Designing a minibinder against thymidylate kinase

How does a small protein grip a surface that mixes greasy side chains, charges and exposed backbone? This site on thymidylate kinase presents all three across a strand, helices and loops, and any polar group that a binder covers needs a partner to replace the water it loses.

Target sequence: MDTAARGLFIVLLGIDGSGKTSLLSELSDNNLTTVSWRELRHHELPSVMAPDAPTDVKNRLSDLPRAMFIGGHIVAQYEHLVRPNVTAGRNVLLDSYWYKVLAKERLVGRTHPALDELRLLLPVPDAVVLLDVDPRTAWARKNASCTPYEHFDDPAGRRAGFIRFQQRLRERWEDDLRDHPAVYRLDGERGFDTVLTSLRDTVELCTVPRLPSLEALS

Starting binder: MKYKLISNDGKYELKIKEDIEDLKNGSEIDGIMIDKKDKKKKYKINATYYEIMGKKDKDDDKTLYLVSHTYEEDGKKKKFKKPIIFQAVKV

Backbone model:
């Protein structure tokens, strides 16, 4: 028997510099709970639970403990922030979920099977919203700056390494989302208010039942 | 294939000049929204086309939506209190 009145679990996905954090901060309301990547970060554990924490912290861990801490953050977000809201009938828009960090770990060559095992314990989201931003635009938005977990080392410099890394993220997500039944693409290069409106529209559309054919109704 | 664009509450039909099958995700289009119970009530509107990639049911085509936030009254752009969602409904 299906549980009536549960909310929807929706994921917002986009490259570094795409504007996800700003959009999430403006979207929260009575019917939609947003969860940013850093949310659930406890001050006692901030450097370990933040996958974008300083690279030297993550680089000191061997691959298995690294996977467990990264995965533990996502599991904690789901168990403490997503599932209770969905069960209570509220929709949730979660930043990134597994999609971004899993792709990044593959790109830096540090993935571990335990991370996929943890991912499989959690549900597939009801929908994924992919915020499309060209890596060159994202670079400009970051004011020509990035962290080590946002770029490859590249002989042509930091900008080239960033652009290549972010393009590889986008390519990986095309593969990872190939079989997902509900993916929405939004143009993230439009003005902030336009993108915010599109994202609100998309969240609303996730809740809309399909209308029956006119022949069937008449 | 023939479709009509019907608002989610069933009150309105949207007429556009484009073929719905030719619309590109994220494009904005102009159209005429017609009250189905009083066809003299017509509104010039602008809507954004949204496309869901993937299938939720077996054998379904892509699900297609248009969302309108604004209409034109006396040459001025005005906002709906609540945006109006249209679905393509097979005739």
């Amino acid at each position: 028997m299906d549980t009536a009145a549960r909310g929807l679990f929706i994921v917002l996905l986009g490259i570094d510099g795409s504007g996800k954090t700003s959009l999430l901060s403006e979207l929260s309301d009575n019917n939609l709970t947003t969860v940013s990547w850093r949310e659930l970060r406890h001050h006692e554990l901030p450097s370990v639970m933040a996958p974008d924490a300083p690279t030297d912290v993550k680089n000191r861990l061997s691959d298995l403990p690294r996977a467990m801490f990264i995965g533990g953050h996502i599991v904690a977000q789901y168990e403490h922030l997503v599932r209770p809201n969905v069960t209570a009938g509220r929709n949730v828009l979660l930043d990134s979920y597994w999609y971004k960090v899993l792709a990044k770990e593959r790109l830096v060559g540090r993935t571990h099977p335990a991370l996929d095992e943890l991912r499989l314990l959690l549900p597939v989201p009801d929908a994924v919203v992919l915020l499309d931003v060209d890596p060159r635009t994202a670079w400009a938005r970051k004011n020509a700056s990035c962290t080590p977990y946002e770029h490859f080392d590249d002989p042509a410099g930091r900008r080239a390494g960033f652009i290549r890394f972010q393009q590889r993220l986008r390519e990986r997500w095309e593969d990872d989302l190939r079989d997902h039944p509900a993916v929405y693409r939004l143009d993230g290069e439009r003005g902030f208010d336009t993108v915010l409106t599109s994202l609100r529209d998309t969240v609303e559309l996730c809740t809309v039942p399909r209308l029956p054919s006119l022949e069937a109704l008449s | 294939m023939k479709y009509k664009l019907i608002s989610n509450d069933g009150k309105y039909e949207l007429k556009i000049k484009e073929d719905i099958e030719d619309l590109k995700n994220g494009s904005e289009i102009d159209g005429i929204m017609i009250d189905k119970k009083d066809k003299k009530k017509k509104y010039k509107i602008n809507a954004t086309y949204y496309e869901i990639m993937g299938k939720k049911d077996k054998d379904d085509d892509k699900t297609l939506y248009l969302v309108s936030h604004t209409y034109e009254e006396d040459g001025k752009k005005k906002k709906f209190k609540k945006p109006i969602i249209f679905q393509a409904v097979k005739v």

The structures and outcomes here are all computed, with each verdict resting on a predicted interface rather than a laboratory measurement. Each design is compared with the working design, the best so far. Edits are always to the 91-residue binder, and residues numbered above 91 belong to the target.

1. Problem: What does p.Ile6Thr + p.His69Ser + p.Val89Ile do to the starting binder? Solution: Predicted affinity falls sharply. Originally, Ile6 and Val89 touch target Leu211, while His69 lies against Thr197 and hydrogen-bonds to Asp201. The variant cannot be placed reliably, so lost hydrophobic cover and serine's shorter reach are only possible causes.

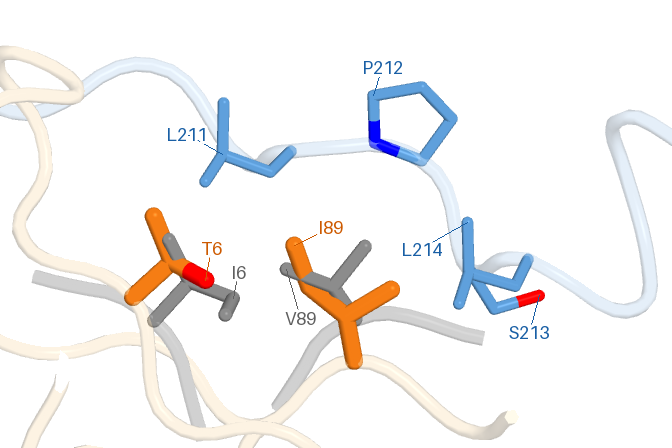
Edits p.Val89Ile and p.Ile6Thr near target Leu211 to Leu214, with old side chains gray, new ones orange and target residues blue. Dashes in these pictures mark polar contacts in a single prediction; some don't hold up in repeat predictions, and the text doesn't count them.

2. Problem: How does p.Lys55Tyr + p.Gln87Leu fare? Solution: It scores below the starting binder. Position 55 trades a backbone hydrogen bond with target Pro181 for packing against Leu177, Arg178 and Val183. Leu87 meets Val208 and Pro212 but cannot reproduce glutamine's hydrogen bonds to the Pro209 and Leu211 backbone. The binder shifts, and Ile6 and Val89 lose Leu211.

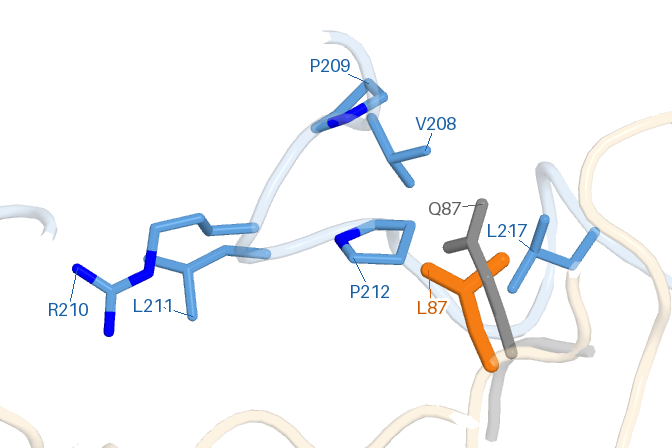
Edit p.Gln87Leu beside target Val208 to Pro212.

3. Problem: What follows from p.Leu23Ile + p.Ile52Lys + p.Val89Ile? Solution: The modelled interface improves greatly, and this becomes the working design. Lys52 keeps isoleucine's contacts with target Ala182 and Tyr184, Ile89 keeps valine's with Leu211, Ser213 and Leu214, and position 23 still has no lasting partner. Elsewhere, Lys55 settles against Pro181 and Tyr65 leaves Val208. These small differences do not explain the gain.

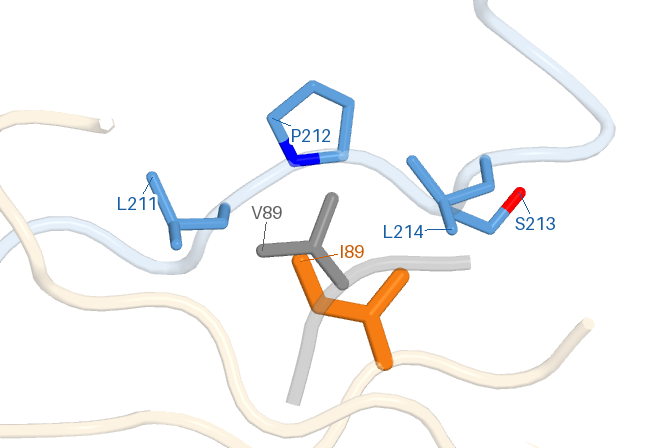
Edit p.Val89Ile beside target Leu211 to Leu214.

4. Problem: How does p.Asn8Trp + p.Lys62Trp + p.Tyr65Val compare? Solution: It scores far below the working design. Beforehand, Asn8 touches target Val208, Lys62 has a backbone hydrogen bond to Arg210, and Tyr65 rests on Leu205. No dependable arrangement emerges afterward; the tryptophans may crowd the target loop, or valine may leave Leu205 exposed.

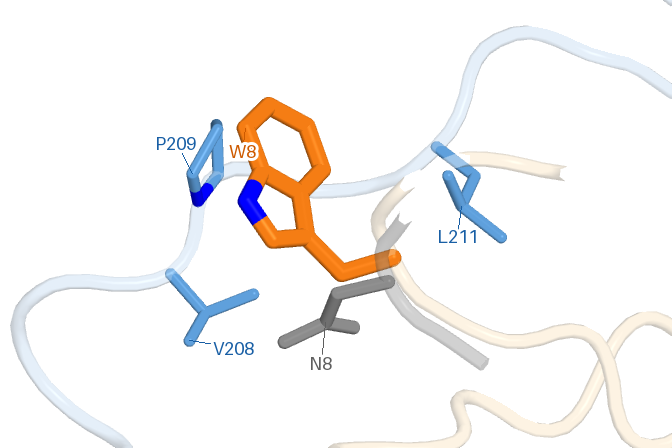
Edit p.Asn8Trp near target Val208, Pro209 and Leu211.

5. Problem: What happens with p.Asn8Asp + p.Asp59Leu + p.Tyr65Leu? Solution: Predicted affinity drops steeply. Asp8 only grazes target Val208, where asparagine sat snugly, and Lys55 loses Pro181. Leu65 still meets Leu205, and position 59 remains unengaged. A charge beside hydrophobic residues or the missing aromatic ring could be responsible.

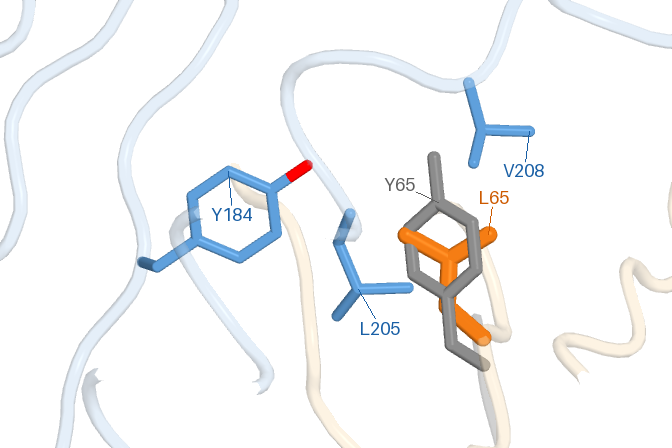
Edit p.Tyr65Leu with target Tyr184, Leu205 and Val208.

6. Problem: Where does p.Lys52Glu + p.Lys55Arg + p.Val91Arg lead? Solution: The modelled interface deteriorates. Glu52 retains its packing and adds a hydrogen bond to target Tyr184, and Arg91 touches Leu214 as valine did. Arg55, however, merely brushes Pro181, against which lysine rested. An added hydrogen bond does not guarantee a net gain.

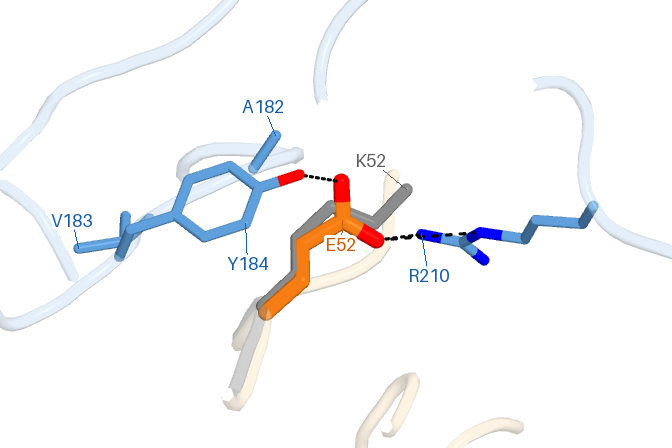
Edit p.Lys52Glu near target Ala182 to Tyr184 and Arg210.

7. Problem: What is the effect of p.Met53Ala + p.Lys62Arg? Solution: Predicted affinity falls. Ala53 preserves the backbone pairing with target Val183, but position 62 loses its backbone hydrogen bond to Arg210. Gln87 also stops packing against Arg210, and Lys55 against Pro181, suggesting a looser fit along both target loops.

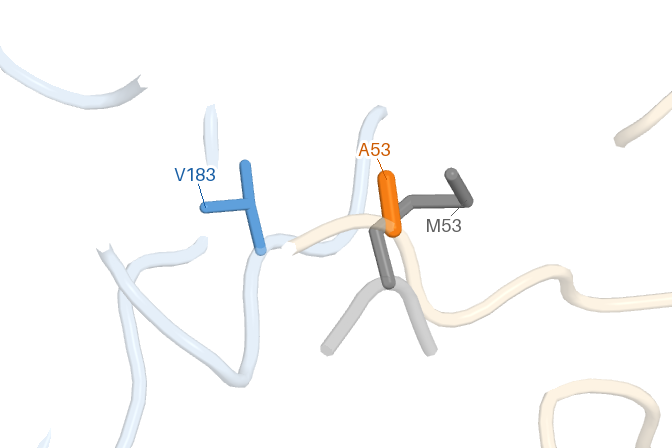
Edit p.Met53Ala beside target Val183.

8. Problem: How does the interface respond to p.Gly26Lys + p.Glu51Asp + p.Lys55Glu? Solution: It deteriorates badly in the model. In the working design, Gly26 makes a backbone hydrogen bond to target Arg190, Glu51 skims Val183 and Tyr184, and Lys55 leans on Pro181. The new contacts are too uncertain to read. Glycine may allow a backbone shape that lysine resists, though the other edits could matter too.

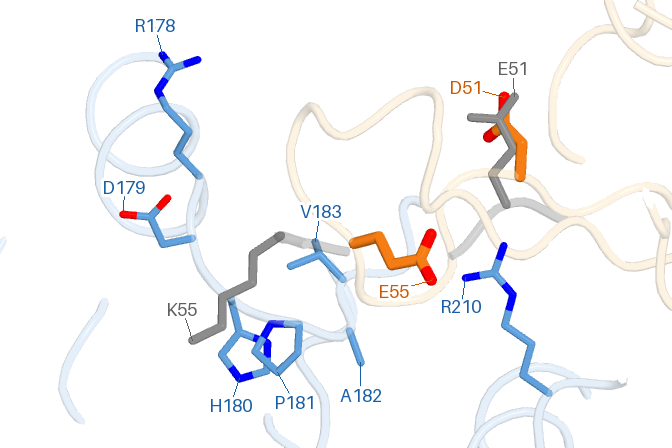
Edits p.Lys55Glu and p.Glu51Asp, laid onto the earlier design's pose, near target Arg178 to Val183 and Arg210.

9. Problem: What comes of p.Lys62Met + p.Tyr65Phe? Solution: The pair scores below the working design. Phe65 still covers target Leu205 without the hydroxyl, while Met62 loses the hydrogen bond to Arg210. Ile85 and Gln87 gain Val208, but packing of Lys55 on Pro181 and Gln87 on Arg210 disappears, echoing design 7.

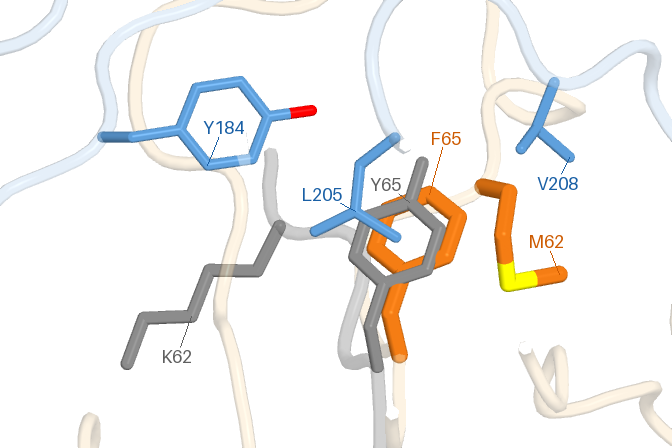
Edits p.Tyr65Phe and p.Lys62Met with target Tyr184, Leu205 and Val208.

10. Problem: What does p.Tyr50Lys + p.Lys52Pro change? Solution: Predicted affinity plunges, and no trustworthy complex emerges. Tyr50 ordinarily lies against target Leu186, Ser198 and Leu205 and hydrogen-bonds to Asp201. Lysine lacks that broad ring, and proline may distort the binder strand where Lys52 meets Ala182 and Tyr184.

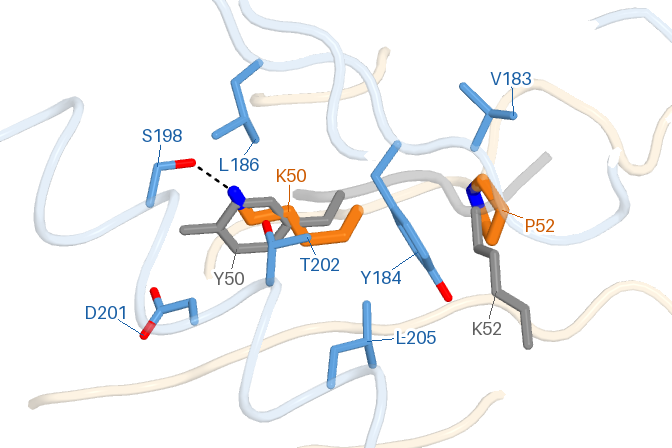
Edits p.Tyr50Lys and p.Lys52Pro near target Tyr184, Leu186, Asp201 and Leu205.

11. Problem: How does p.Met53Pro + p.Lys55Asp + p.Gln87Pro perform? Solution: It scores far lower, with the binder's position unresolved. Proline has no backbone NH and no polar side chain, so it could disrupt both Met53's pairing with target Val183 and Gln87's hydrogen bonds to Pro209 and Leu211. Aspartate also shortens the side chain that touched Pro181.

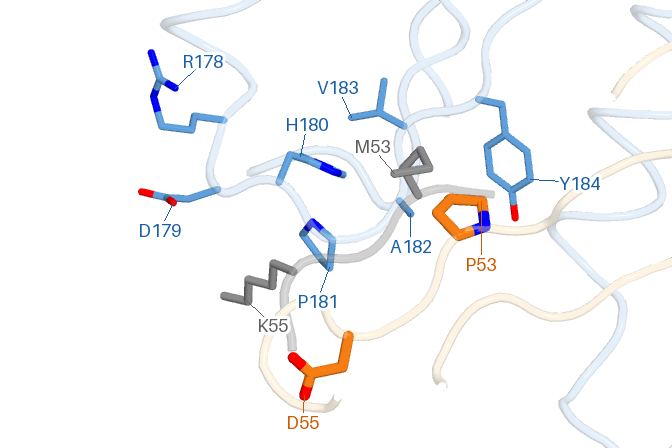
Edits p.Met53Pro and p.Lys55Asp along target Arg178 to Tyr184.

12. Problem: What about p.Tyr50Leu + p.Val67Asn + p.Val91Tyr? Solution: The modelled interface deteriorates severely. Before the edits, Tyr50 and Val67 both cover target Asp201 and Leu205, and Val91 touches Leu214. The variant has no reliable placement, but removing tyrosine's ring and hydroxyl while making position 67 polar plausibly spoils the fit to that helix.

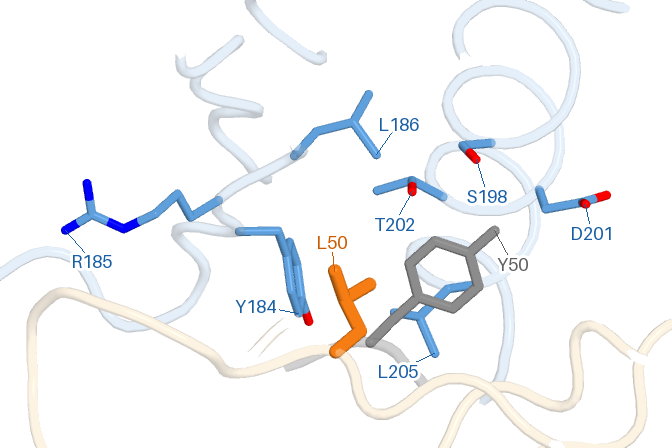
Edit p.Tyr50Leu near target Leu186, Ser198, Asp201 and Leu205.

13. Problem: Where does p.Ser7Asn + p.Glu51Arg land? Solution: Below the working design. Old and new residues alike make only glancing contact, position 7 with target Leu211 and position 51 with Val183 and Tyr184. Gln87 loses its packing against Arg210, but the contacts offer little other explanation.

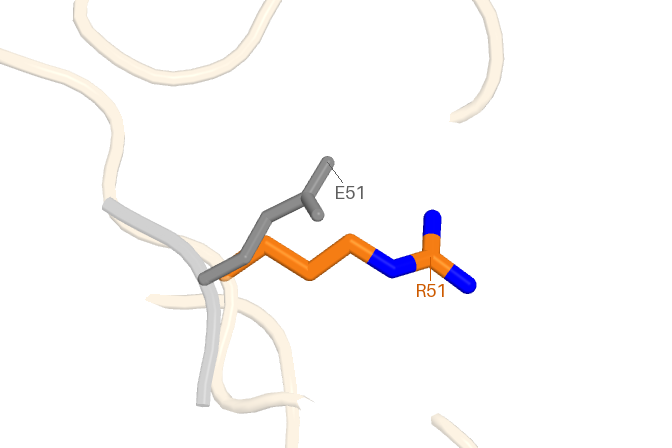
Edit p.Glu51Arg, with no target residue near enough to draw.

14. Problem: What results from p.Lys56Asp + p.Lys58Gln? Solution: Predicted affinity rises, and both edits join the working design. Neither lysine had a steady target partner. Now Asp56 forms a salt bridge with target Arg210, while Gln58 lies against that arginine and hydrogen-bonds to it and to the Leu211 backbone. Met53 adds packing against Val183 and Thr63 against Arg210, although Lys55 leaves Pro181. A less positive binder loop probably suits the arginine better.

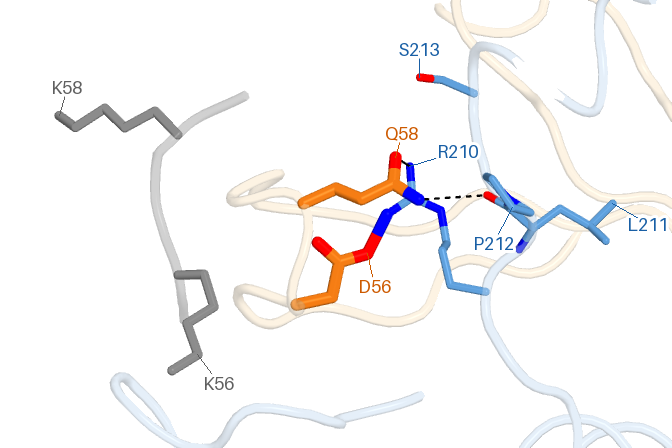
Edits p.Lys58Gln and p.Lys56Asp near target Arg210 to Ser213, with the old binder laid onto the new pose.

15. Problem: How does p.Lys52Leu + p.Gln87Glu turn out? Solution: The modelled interface deteriorates. Leu52 keeps target Ala182 and Tyr184. Glu87 gains a salt bridge with Arg210 but loses the Pro209 hydrogen bond, which a carboxylate cannot donate. Meanwhile Gln58 lets go of Arg210 and Leu211, perhaps reflecting competition for the arginine.

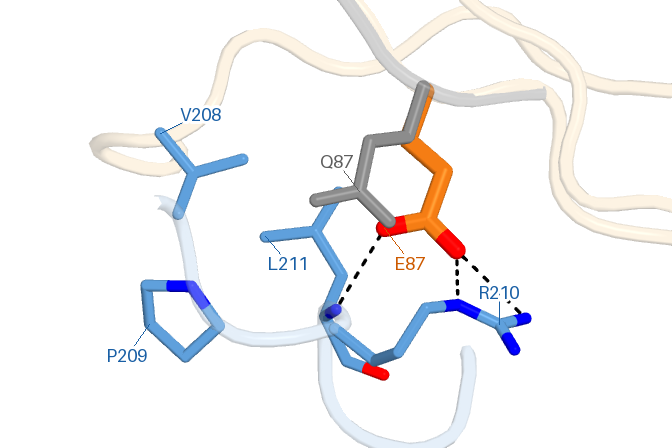
Edit p.Gln87Glu beside target Val208 to Leu211.

16. Problem: What does p.Glu51Tyr + p.Val91Ile bring? Solution: Predicted affinity falls heavily. Tyr51, like glutamate, hardly reaches target Val183 to Arg185, while Ile91 gains Leu214. Met53 loses its packing against Val183 and Gln58 its hydrogen bond to Arg210, indirect changes that may account for only part of the drop.

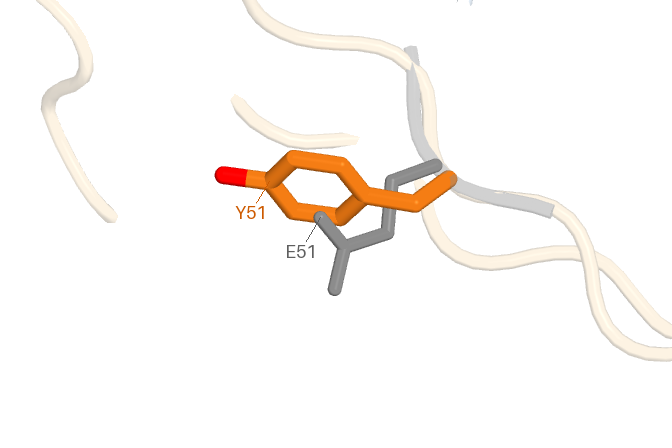
Edit p.Glu51Tyr, with no target residue within drawing range.

The best overall is design 14, which carries p.Leu23Ile + p.Ile52Lys + p.Lys56Asp + p.Lys58Gln + p.Val89Ile. It scores far above the starting binder, and its interface is predicted with confidence.

Final binder: MKYKLISNDGKYELKIKEDIEDIKNGSEIDGIMIDKKDKKKKYKINATYYEKMGKDDQDDDKTLYLVSHTYEEDGKKKKFKKPIIFQAIKV

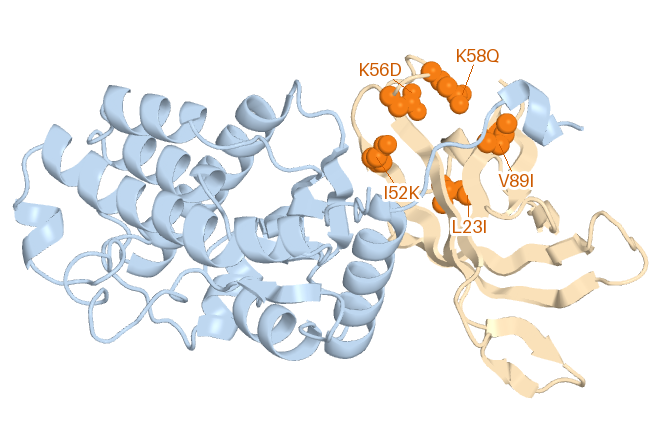
The whole final complex, with the target pale blue, the binder pale orange and side chains that differ from the start as orange spheres.

So what does this target want? On its helix around Asp201 and Leu205, the predictions favor hydrophobic cover with polar edges: binder Tyr50, Tyr65, Val67 and Ile85 over the leucine, with Tyr50 and His69 hydrogen-bonding to the aspartate. Along the target strand, they favor Met53 pairing with Val183 and Lys52 lying across Ala182 and Tyr184. At target Arg210, they favor acidic and amide partners in the binder loop, namely Asp56, Asp60 and Gln58. Nearby, neutral Gln87 bonds to the target backbone, and hydrophobic Ile6 and Ile89 flank Leu211.

The predictions disfavor designs that put proline in contacting strands, replace Tyr50, Tyr65 or Gln87, or alter Glu51, Lys55 or Lys62. Because the edits come in groups, none of these preferences is isolated to one residue, but together they warn against buying a new contact at the cost of existing ones.